# Editing a minibinder against a Mangrovimonas NTF2 family protein

The binder covered a surface where a helix, several strands and their loops meet on the target, a nuclear transport factor 2 family protein from Mangrovimonas. Aromatic and aliphatic side chains formed its middle, with charged ones around the rim. All structures and binding outcomes here were computed by a model, not measured.

Target sequence: MSSKEFVKNYYKTDFIYILAHFNDFFHPDCLLHWNSSKGFHSLDHQGIFDFIKRLNAAFPELRTEISHVLQEDNYVTTRYTVYVTTVENDDEETALAHYISIWELKDGKLFKGFEISQLADDDALAANSFSQIKV

Starting binder, 64 residues: MSEEEEDEEFEEVFRRIMKRVGKKLGYSSEELYEYFGNKYPSLYYYYFMISEDELEKLILKKLQ

Here is the predicted structure of the unmutated complex.
């Protein structure tokens, strides 16, 4: 499986399966550098596991809509939007956040991630320019 | 940082926001804390996504 196909498959895999097989996806020495409007976050192997676990508990359904997956060497860049349902409104899917993530793979696993995110808002969702521009 | 340490950090920030919002809108901070804890379990995710000031603005918008 190519690095591109691996990362695409990761983003399409539900969180319960990822958590149950976590070491098949994430290198034991992995690190995620995540920049949001709050600032920089650095999550190691346990930190990433805990974060995914909290997302799974917070959002009954979560879906990743990928617009681009690009590979150079062992680096994969993905542009995507995360959509969720919430416990308080489980009938309607809404955009949660827009992402660009770069993952370096090592030993066939996610090793170092560099990611930026922007919280989705009603105007962005209505325009949907981020998810509507596909190449 | 451990999951317990992150939970404590979030709890401190969240209670601080509830106190400021309660003062602005005339609610007790404890009423707001219980209200949001029961209605919006996703607020922990927003803590990672946006600044404390932006989270407060989001909460104010949801109450108005």
């Amino acid at each position: 499986m190519s690095s591109k196909e691996f990362v695409k498959n990761y983003y399409k895999t539900d969180f319960i399966y990822i958590l149950a097989h976590f070491n098949d996806f994430f290198h034991p020495d992995c690190l995620l550098h995540w920049n949001s409007s709050k600032g920089f976050h650095s999550l190691d192997h346990q930190g990433i596991f805990d974060f995914i676990k909290r997302l799974n508990a917070a959002f009954p359904e979560l879906r990743t809509e990928i617009s681009h997956v690009l590979q150079e060497d062992n680096y994969v860049t993905t542009r995507y939007t995360v959509y969720v349902t919430t416990v308080e409104n489980d009938d309607e899917e809404t955009a949660l956040a827009h992402y660009i993530s770069i993952w370096e793979l090592k030993d066939g696993k996610l090793f170092k991630g560099f990611e930026i995110s922007q919280l989705a808002d009603d105007d962005a969702l209505a325009a949907n320019s981020f998810s509507q521009i596909k190449v | 940082m451990s999951e317990e340490e992150e939970d404590e950090e979030f709890e401190e920030v969240f209670r601080r926001i509830m106190k400021r919002v309660g003062k602005k809108l005339g609610y007790s901070s404890e009423e707001l804390y219980e209200y949001f804890g029961n209605k919006y379990p996703s607020l922990y995710y927003y803590y990672f996504m946006i600044s404390e000031d932006e989270l407060e603005k989001l909460i104010l918008k949801k109450l108005q």

The binder's third helix supplied most contacts, lying against target W34, F51, L55, F59, L96 and L119. Its first helix reached target R54. Each design was made by editing the best design so far and was compared with it.

## P41Y/E54D

Binder P41 rested against target V87, and binder E54 hydrogen-bonded to target S37. Predicted binding was about the same after these edits, so the starting design was kept. The model could not place the variant reliably, leaving the new side chains' contacts unknown.

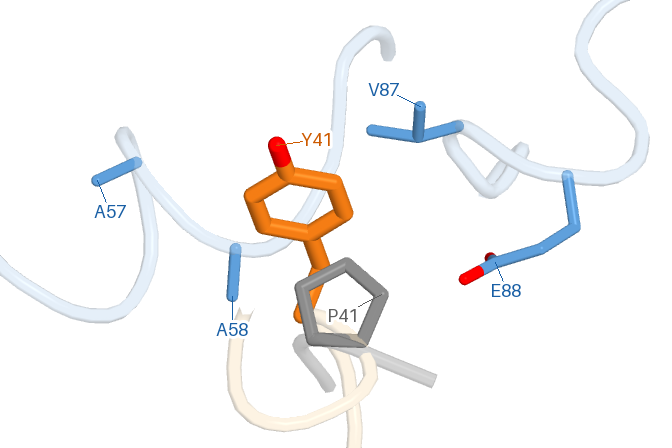
P41Y near target A57, A58, V87 and E88, with the old side chain gray, the new one orange and target residues blue. Each close-up shows one of several predicted models, with close polar atoms joined by dashes; the text goes by what most predictions agree on, which may be fewer bonds.

## E3P/F48G

Binder E3 formed a salt bridge with target R54, while F48 lay against target W34 and F51. The calculation disfavored the pair. No dependable pose emerged, but glycine removes a hydrophobic side chain and proline a charge, and either can unsettle a helix.

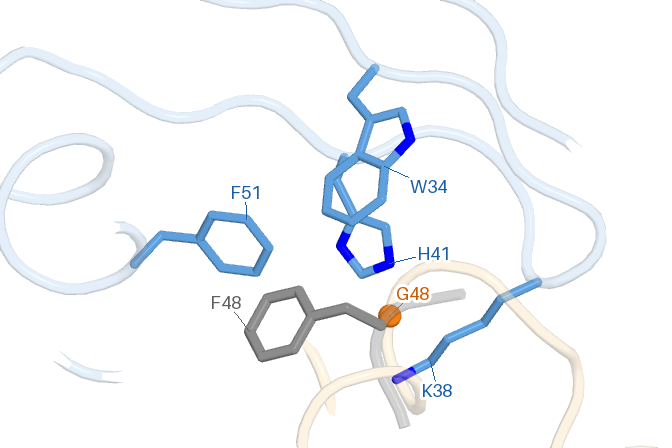
F48G, overlaid on the earlier pose, with target W34, K38, H41 and F51.

## F48L

The same phenylalanine, between target W34 and F51, became leucine. Predicted binding was stronger, and this became the best design so far. Leucine kept both neighbors and its backbone hydrogen bond to target S36, adding packing and a backbone bond with target H41. Its smaller, flexible side chain probably let the helix seat better, although the binder lost hydrogen bonds to target S37.

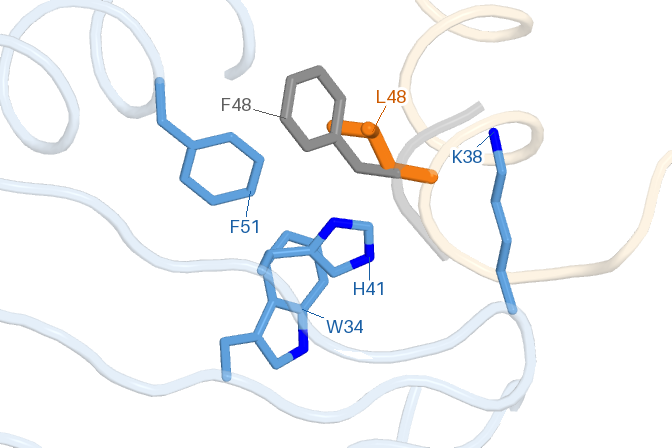
F48L among target W34, K38, H41 and F51.

## Y46F/L48Y

Binder Y46 touched target L96 and L119, and L48 sat among target W34, H41 and F51. This design underperformed in silico. Its placement was uncertain; a ring at 48 may have been too bulky, though the hydroxyl lost at 46 could also have mattered.

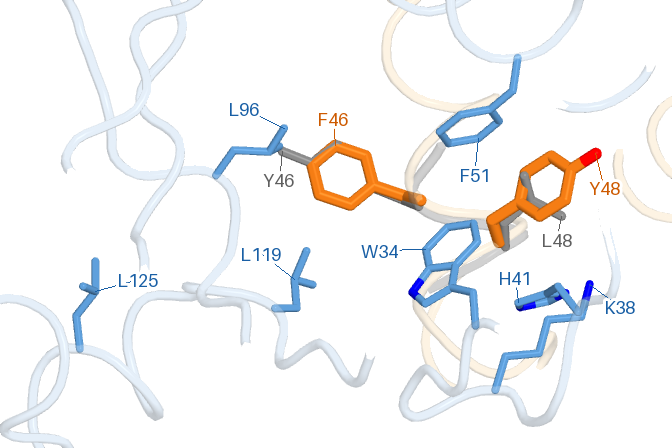
L48Y and Y46F with target W34, H41, F51, L96 and L119.

## Y44L/L58F

Binder Y44 leaned on target R54, whereas binder L58 had no lasting contact with the target. The edits were predicted to destabilize the complex. Without a trustworthy pose, one can only suggest that leucine covered the arginine less well than a flat ring.

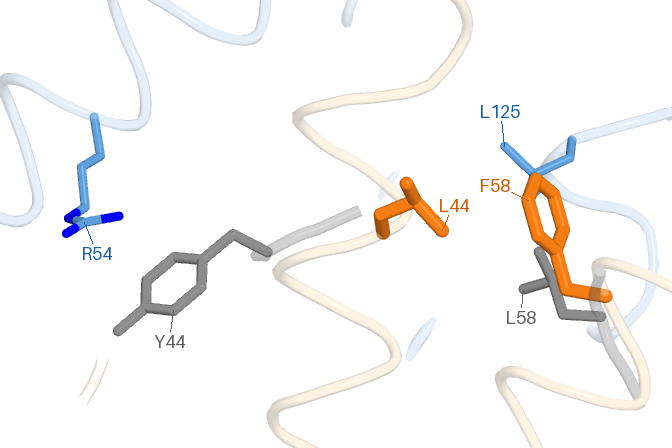
Y44L and L58F, overlaid on the earlier pose, with target R54 and L125.

## S42E/Y47F

Binder S42 touched target F59, and Y47 met target K38 through packing and both side-chain and backbone hydrogen bonds. The calculation favored this design, and both edits were carried forward. E42 stayed against F59, despite the like charge of nearby target E88, while F47 kept the packing and backbone bond. The contacts do not explain the gain, though glutamate generally suits a helix better than serine.

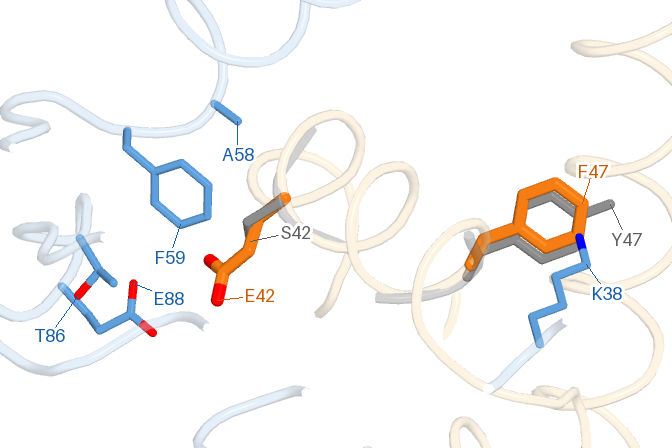
S42E and Y47F with target K38, A58, F59, T86 and E88.

## K39H/Y44W

Binder K39 made a salt bridge with target E88, and Y44 lay against target R54. By the model, the variant was more likely to bind, and it became the best design so far. H39 packed against E88 and hydrogen-bonded to it, while W44 spread across target F51, R54 and L55. The larger ring plausibly buried more of the target's helix, but neither edit was tested alone.

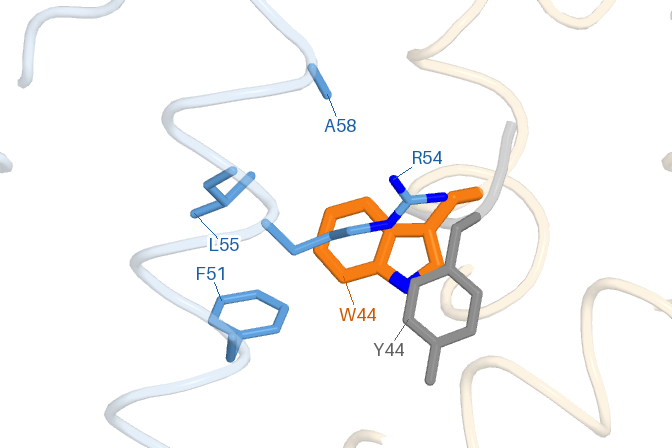
Y44W against target F51, R54, L55 and A58.

## E42M/E54T

Binder E42 now touched target F59 and T86, while binder E54 had no persistent partner on the target. Predicted binding was far weaker. M42 reached only F59, and binder Y40 and P41 lost their contacts with target E88 and V87. The hold on that loop apparently loosened, and threonine, a poor helix former, may also have disturbed the binder's fourth helix.

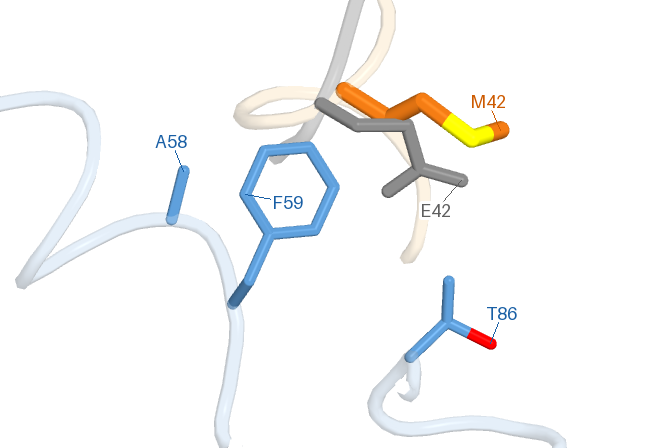
E42M near target A58, F59 and T86.

## F47Y/M49R

Binder F47 made a backbone hydrogen bond to target K38, and M49 nestled among target W34, S117, Q118 and L119. The result was disfavored by the calculation. Y47 kept its bond. R49 gained hydrogen bonds to target S37 and Y99 but left S117 and Q118, and binder Y45 lost target F51. A charge probably suited this largely hydrophobic site poorly.

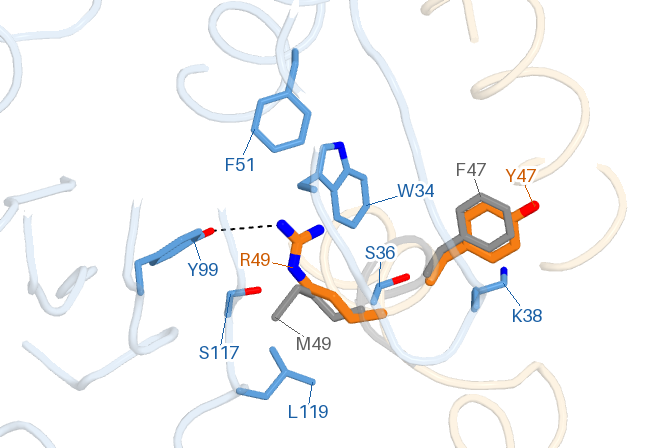
M49R and F47Y with target W34, K38, Y99, S117 and L119.

## H39I/F47Y

Tyrosine again replaced binder F47, beside target K38, while isoleucine replaced H39, which hydrogen-bonded to target E88. The design performed about equally in silico and was not adopted. I39 kept only packing with E88, whereas Y47 regained its side-chain bond to K38. Losses and gains may have canceled, and the tie suggests that arginine was the main liability in F47Y/M49R.

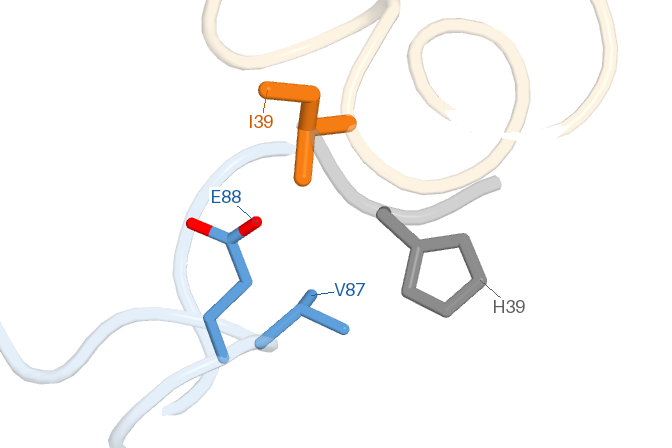
H39I beside target V87 and E88.

## L48I/E54K

Binder L48 contacted target W34, H41 and F51, and binder E54 made no regular target contact. The model judged this variant less likely to bind. I48 no longer reached F51, and binder H39 lost target E88. Branching next to the backbone may fit this site less well, although the charge reversal at 54 could have contributed.

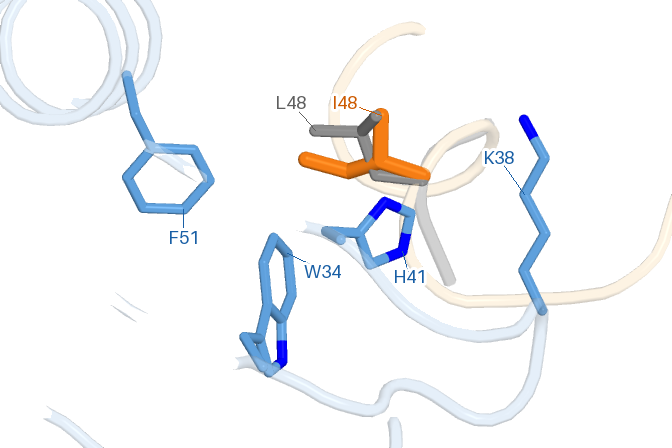
L48I among target W34, K38, H41 and F51.

## D7Q/I50P

Binder D7 only grazed target R54, as I50 did target K38 and L119. These edits were predicted to destabilize the complex greatly. No reliable pose was found. Proline may have distorted the backbone just after binder M49, a reminder that lightly contacting residues can still shape an interface.

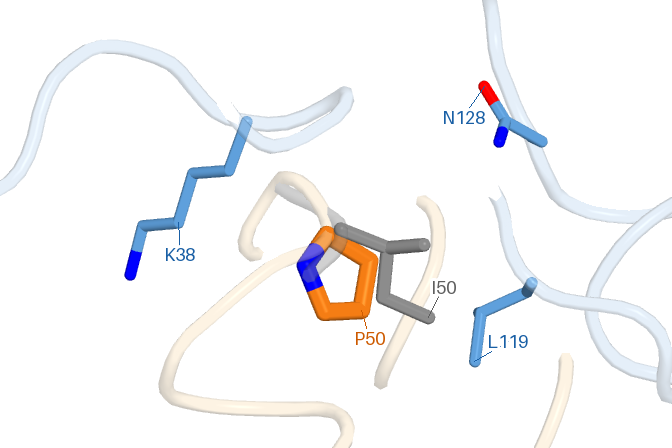
I50P, overlaid on the earlier pose, with target K38, L119 and N128.

## Y46H/E54P

Binder Y46 lay against target L96 and L119 and hydrogen-bonded to target D121; binder E54 still had no stable target contact. The variant underperformed badly in silico. Its pose was unresolved, but histidine offers the leucines less hydrophobic surface, and proline could have disrupted the fourth helix.

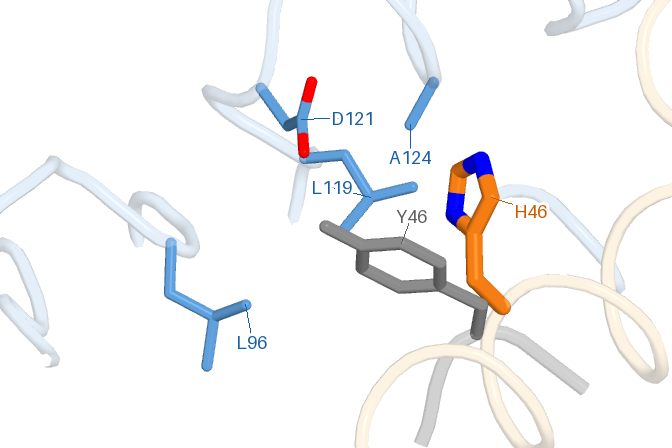
Y46H, overlaid on the earlier pose, with target L96, L119, D121 and A124.

## E3R/H39N/L48A/E54S

Binder E3 touched target D50, H39 bonded to target E88, L48 sat among target W34, H41 and F51, and E54 had no consistent partner. Predicted binding weakened. R3 placed a positive charge near target R54, N39 merely brushed the loop around E88, and A48 packed only against W34. Repulsion and lost packing could both have counted.

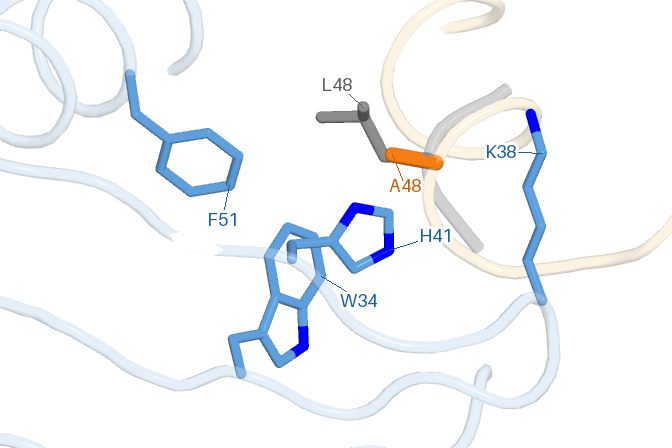
L48A among target W34, K38, H41 and F51.

## M1Q/D7Y/N38Q/K61Y

Binder M1 had no lasting target contact, D7 and N38 skimmed target R54 and V87 respectively, and K61 formed a salt bridge with target D123. Together the edits were predicted to stabilize the complex, and all were carried forward. Y7 lay against R54, and binder E6 gained a hydrogen bond to target H41. Q1 and Q38 made only glancing contacts, and Y61 none that persisted. Better anchoring of the first helix is a plausible cause, though no edit was isolated.

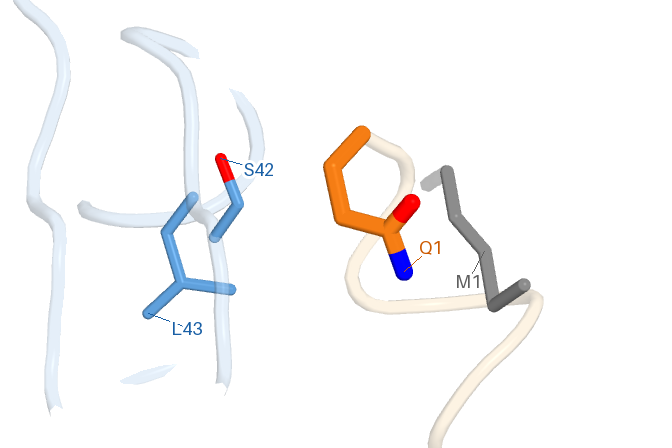
M1Q near target S42 and L43.

## Q1S/W44Q

Binder Q1 brushed target S42, while W44 covered target F51, R54 and L55. The calculation strongly disfavored this design. The model found no convincing pose, and losing the broad ring over that patch seems a likelier cause than the change at the chain's tip.

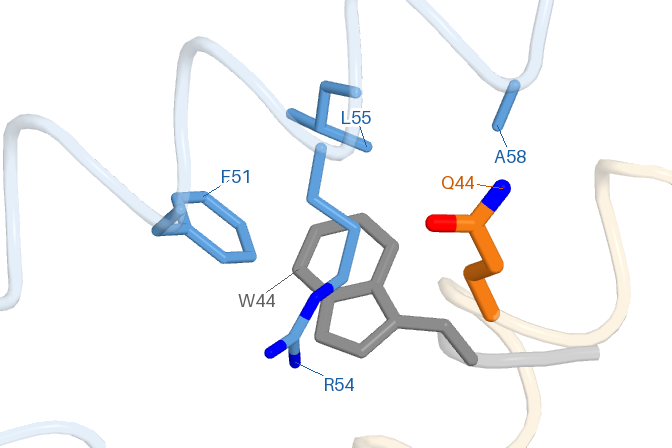
W44Q with target F51, R54, L55 and A58.

## Y7E/F47E

Binder Y7 rested on target R54, and F47 bonded through its backbone to target K38. With glutamate at both, the binder was less likely to bind, by the model. E47 formed a salt bridge with K38, but E7 hardly reached R54, and binder E3 and E6 lost their bonds to target R54 and H41. An exposed ion pair apparently could not offset a looser first helix.

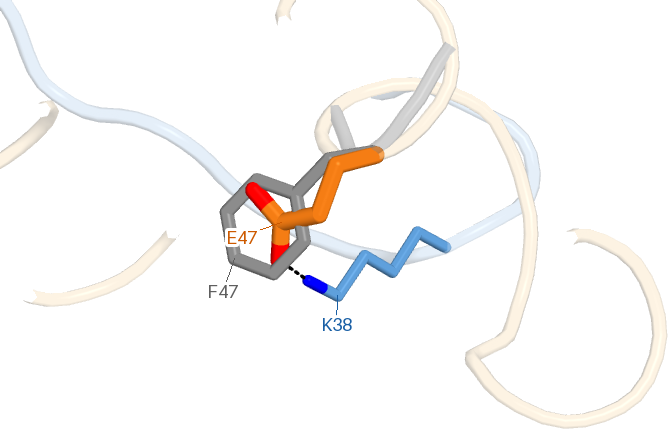
F47E beside target K38.

## Q1L/E3W/Y45Q/F47L

Binder Q1 grazed target S42, E3 paired with target R54, and F47 bonded to target K38. Y45 lay among target F51, L55, F59 and L96, hydrogen-bonding to target Y99. Predicted binding fell sharply. The variant could not be placed with confidence; removing the central tyrosine is the leading suspect, though the other edits cloud that inference.

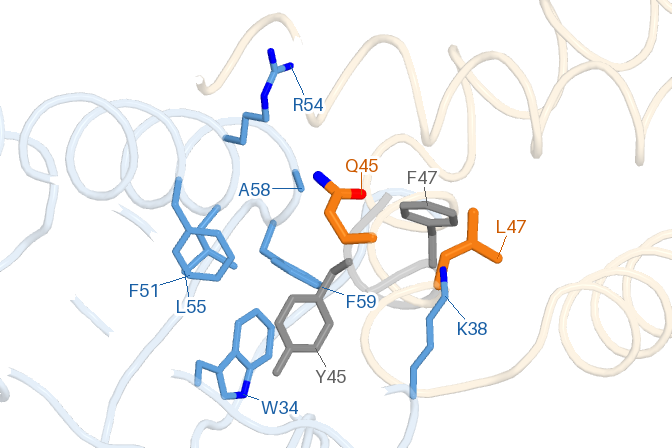
Y45Q and F47L, overlaid on the earlier pose, with target K38, F51, L55 and F59.

## Q1T/E42D/Y45D/I50V

Binder Q1 and I50 touched the target only lightly, E42 met target F59 and T86, and Y45 occupied the hydrophobic site by target F51. This design was far less likely to bind, by the model. Its pose was again uncertain. Aspartate at 45 would put a charge among nonpolar side chains, and both aspartates could have weakened the helix.

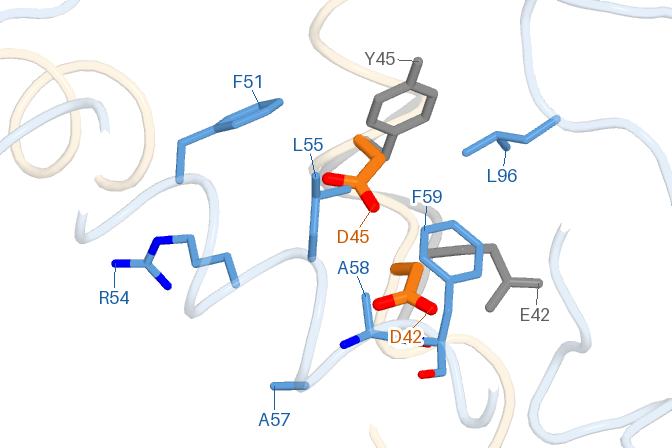
Y45D and E42D, overlaid on the earlier pose, with target F51, L55, F59 and L96.

## What the predictions favor on this target

The best design overall came from M1Q/D7Y/N38Q/K61Y, added to F48L, S42E/Y47F and K39H/Y44W. Its predicted binding was far stronger than that of the start, and its interface was modelled with confidence.

Final binder: QSEEEEYEEFEEVFRRIMKRVGKKLGYSSEELYEYFGQHYPELWYYFLMISEDELEKLILYKLQ

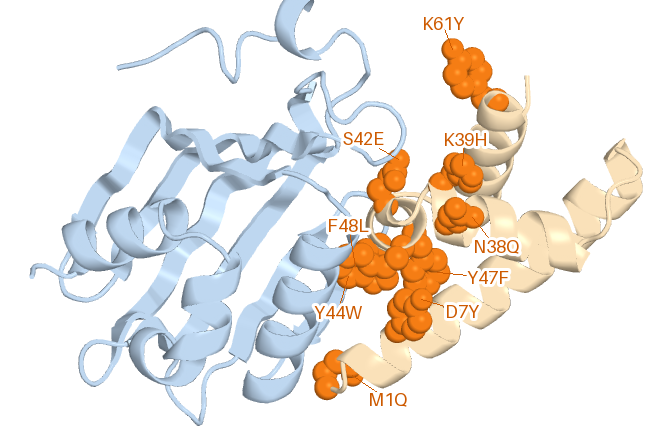
The final complex, with the target pale blue, the binder pale orange and side chains that differ from the start as orange spheres.

The predictions favor a hydrophobic third helix on the binder. It should offer tryptophan at 44 over target F51, R54 and L55, tyrosine at 45 reaching target Y99, tyrosine at 46 against target L96 and L119, and methionine at 49 between target W34 and L119. Leucine at 48 has the clearest support, since it alone was tested as a single edit. Position 47 bonds to target K38 through its backbone and appears to accept phenylalanine or tyrosine.

At the rim, the favored binder has E3 and Y7 against target R54, H39 at target E88, and E42 beside target F59 and T86. The calculations argue against polar or charged replacements at binder 44, 45 and 49, smaller or bulkier residues at 48, prolines at 3, 50 and 54, and trading packing for an exposed salt bridge. These warnings remain inferences, because the edits behind them came in combination.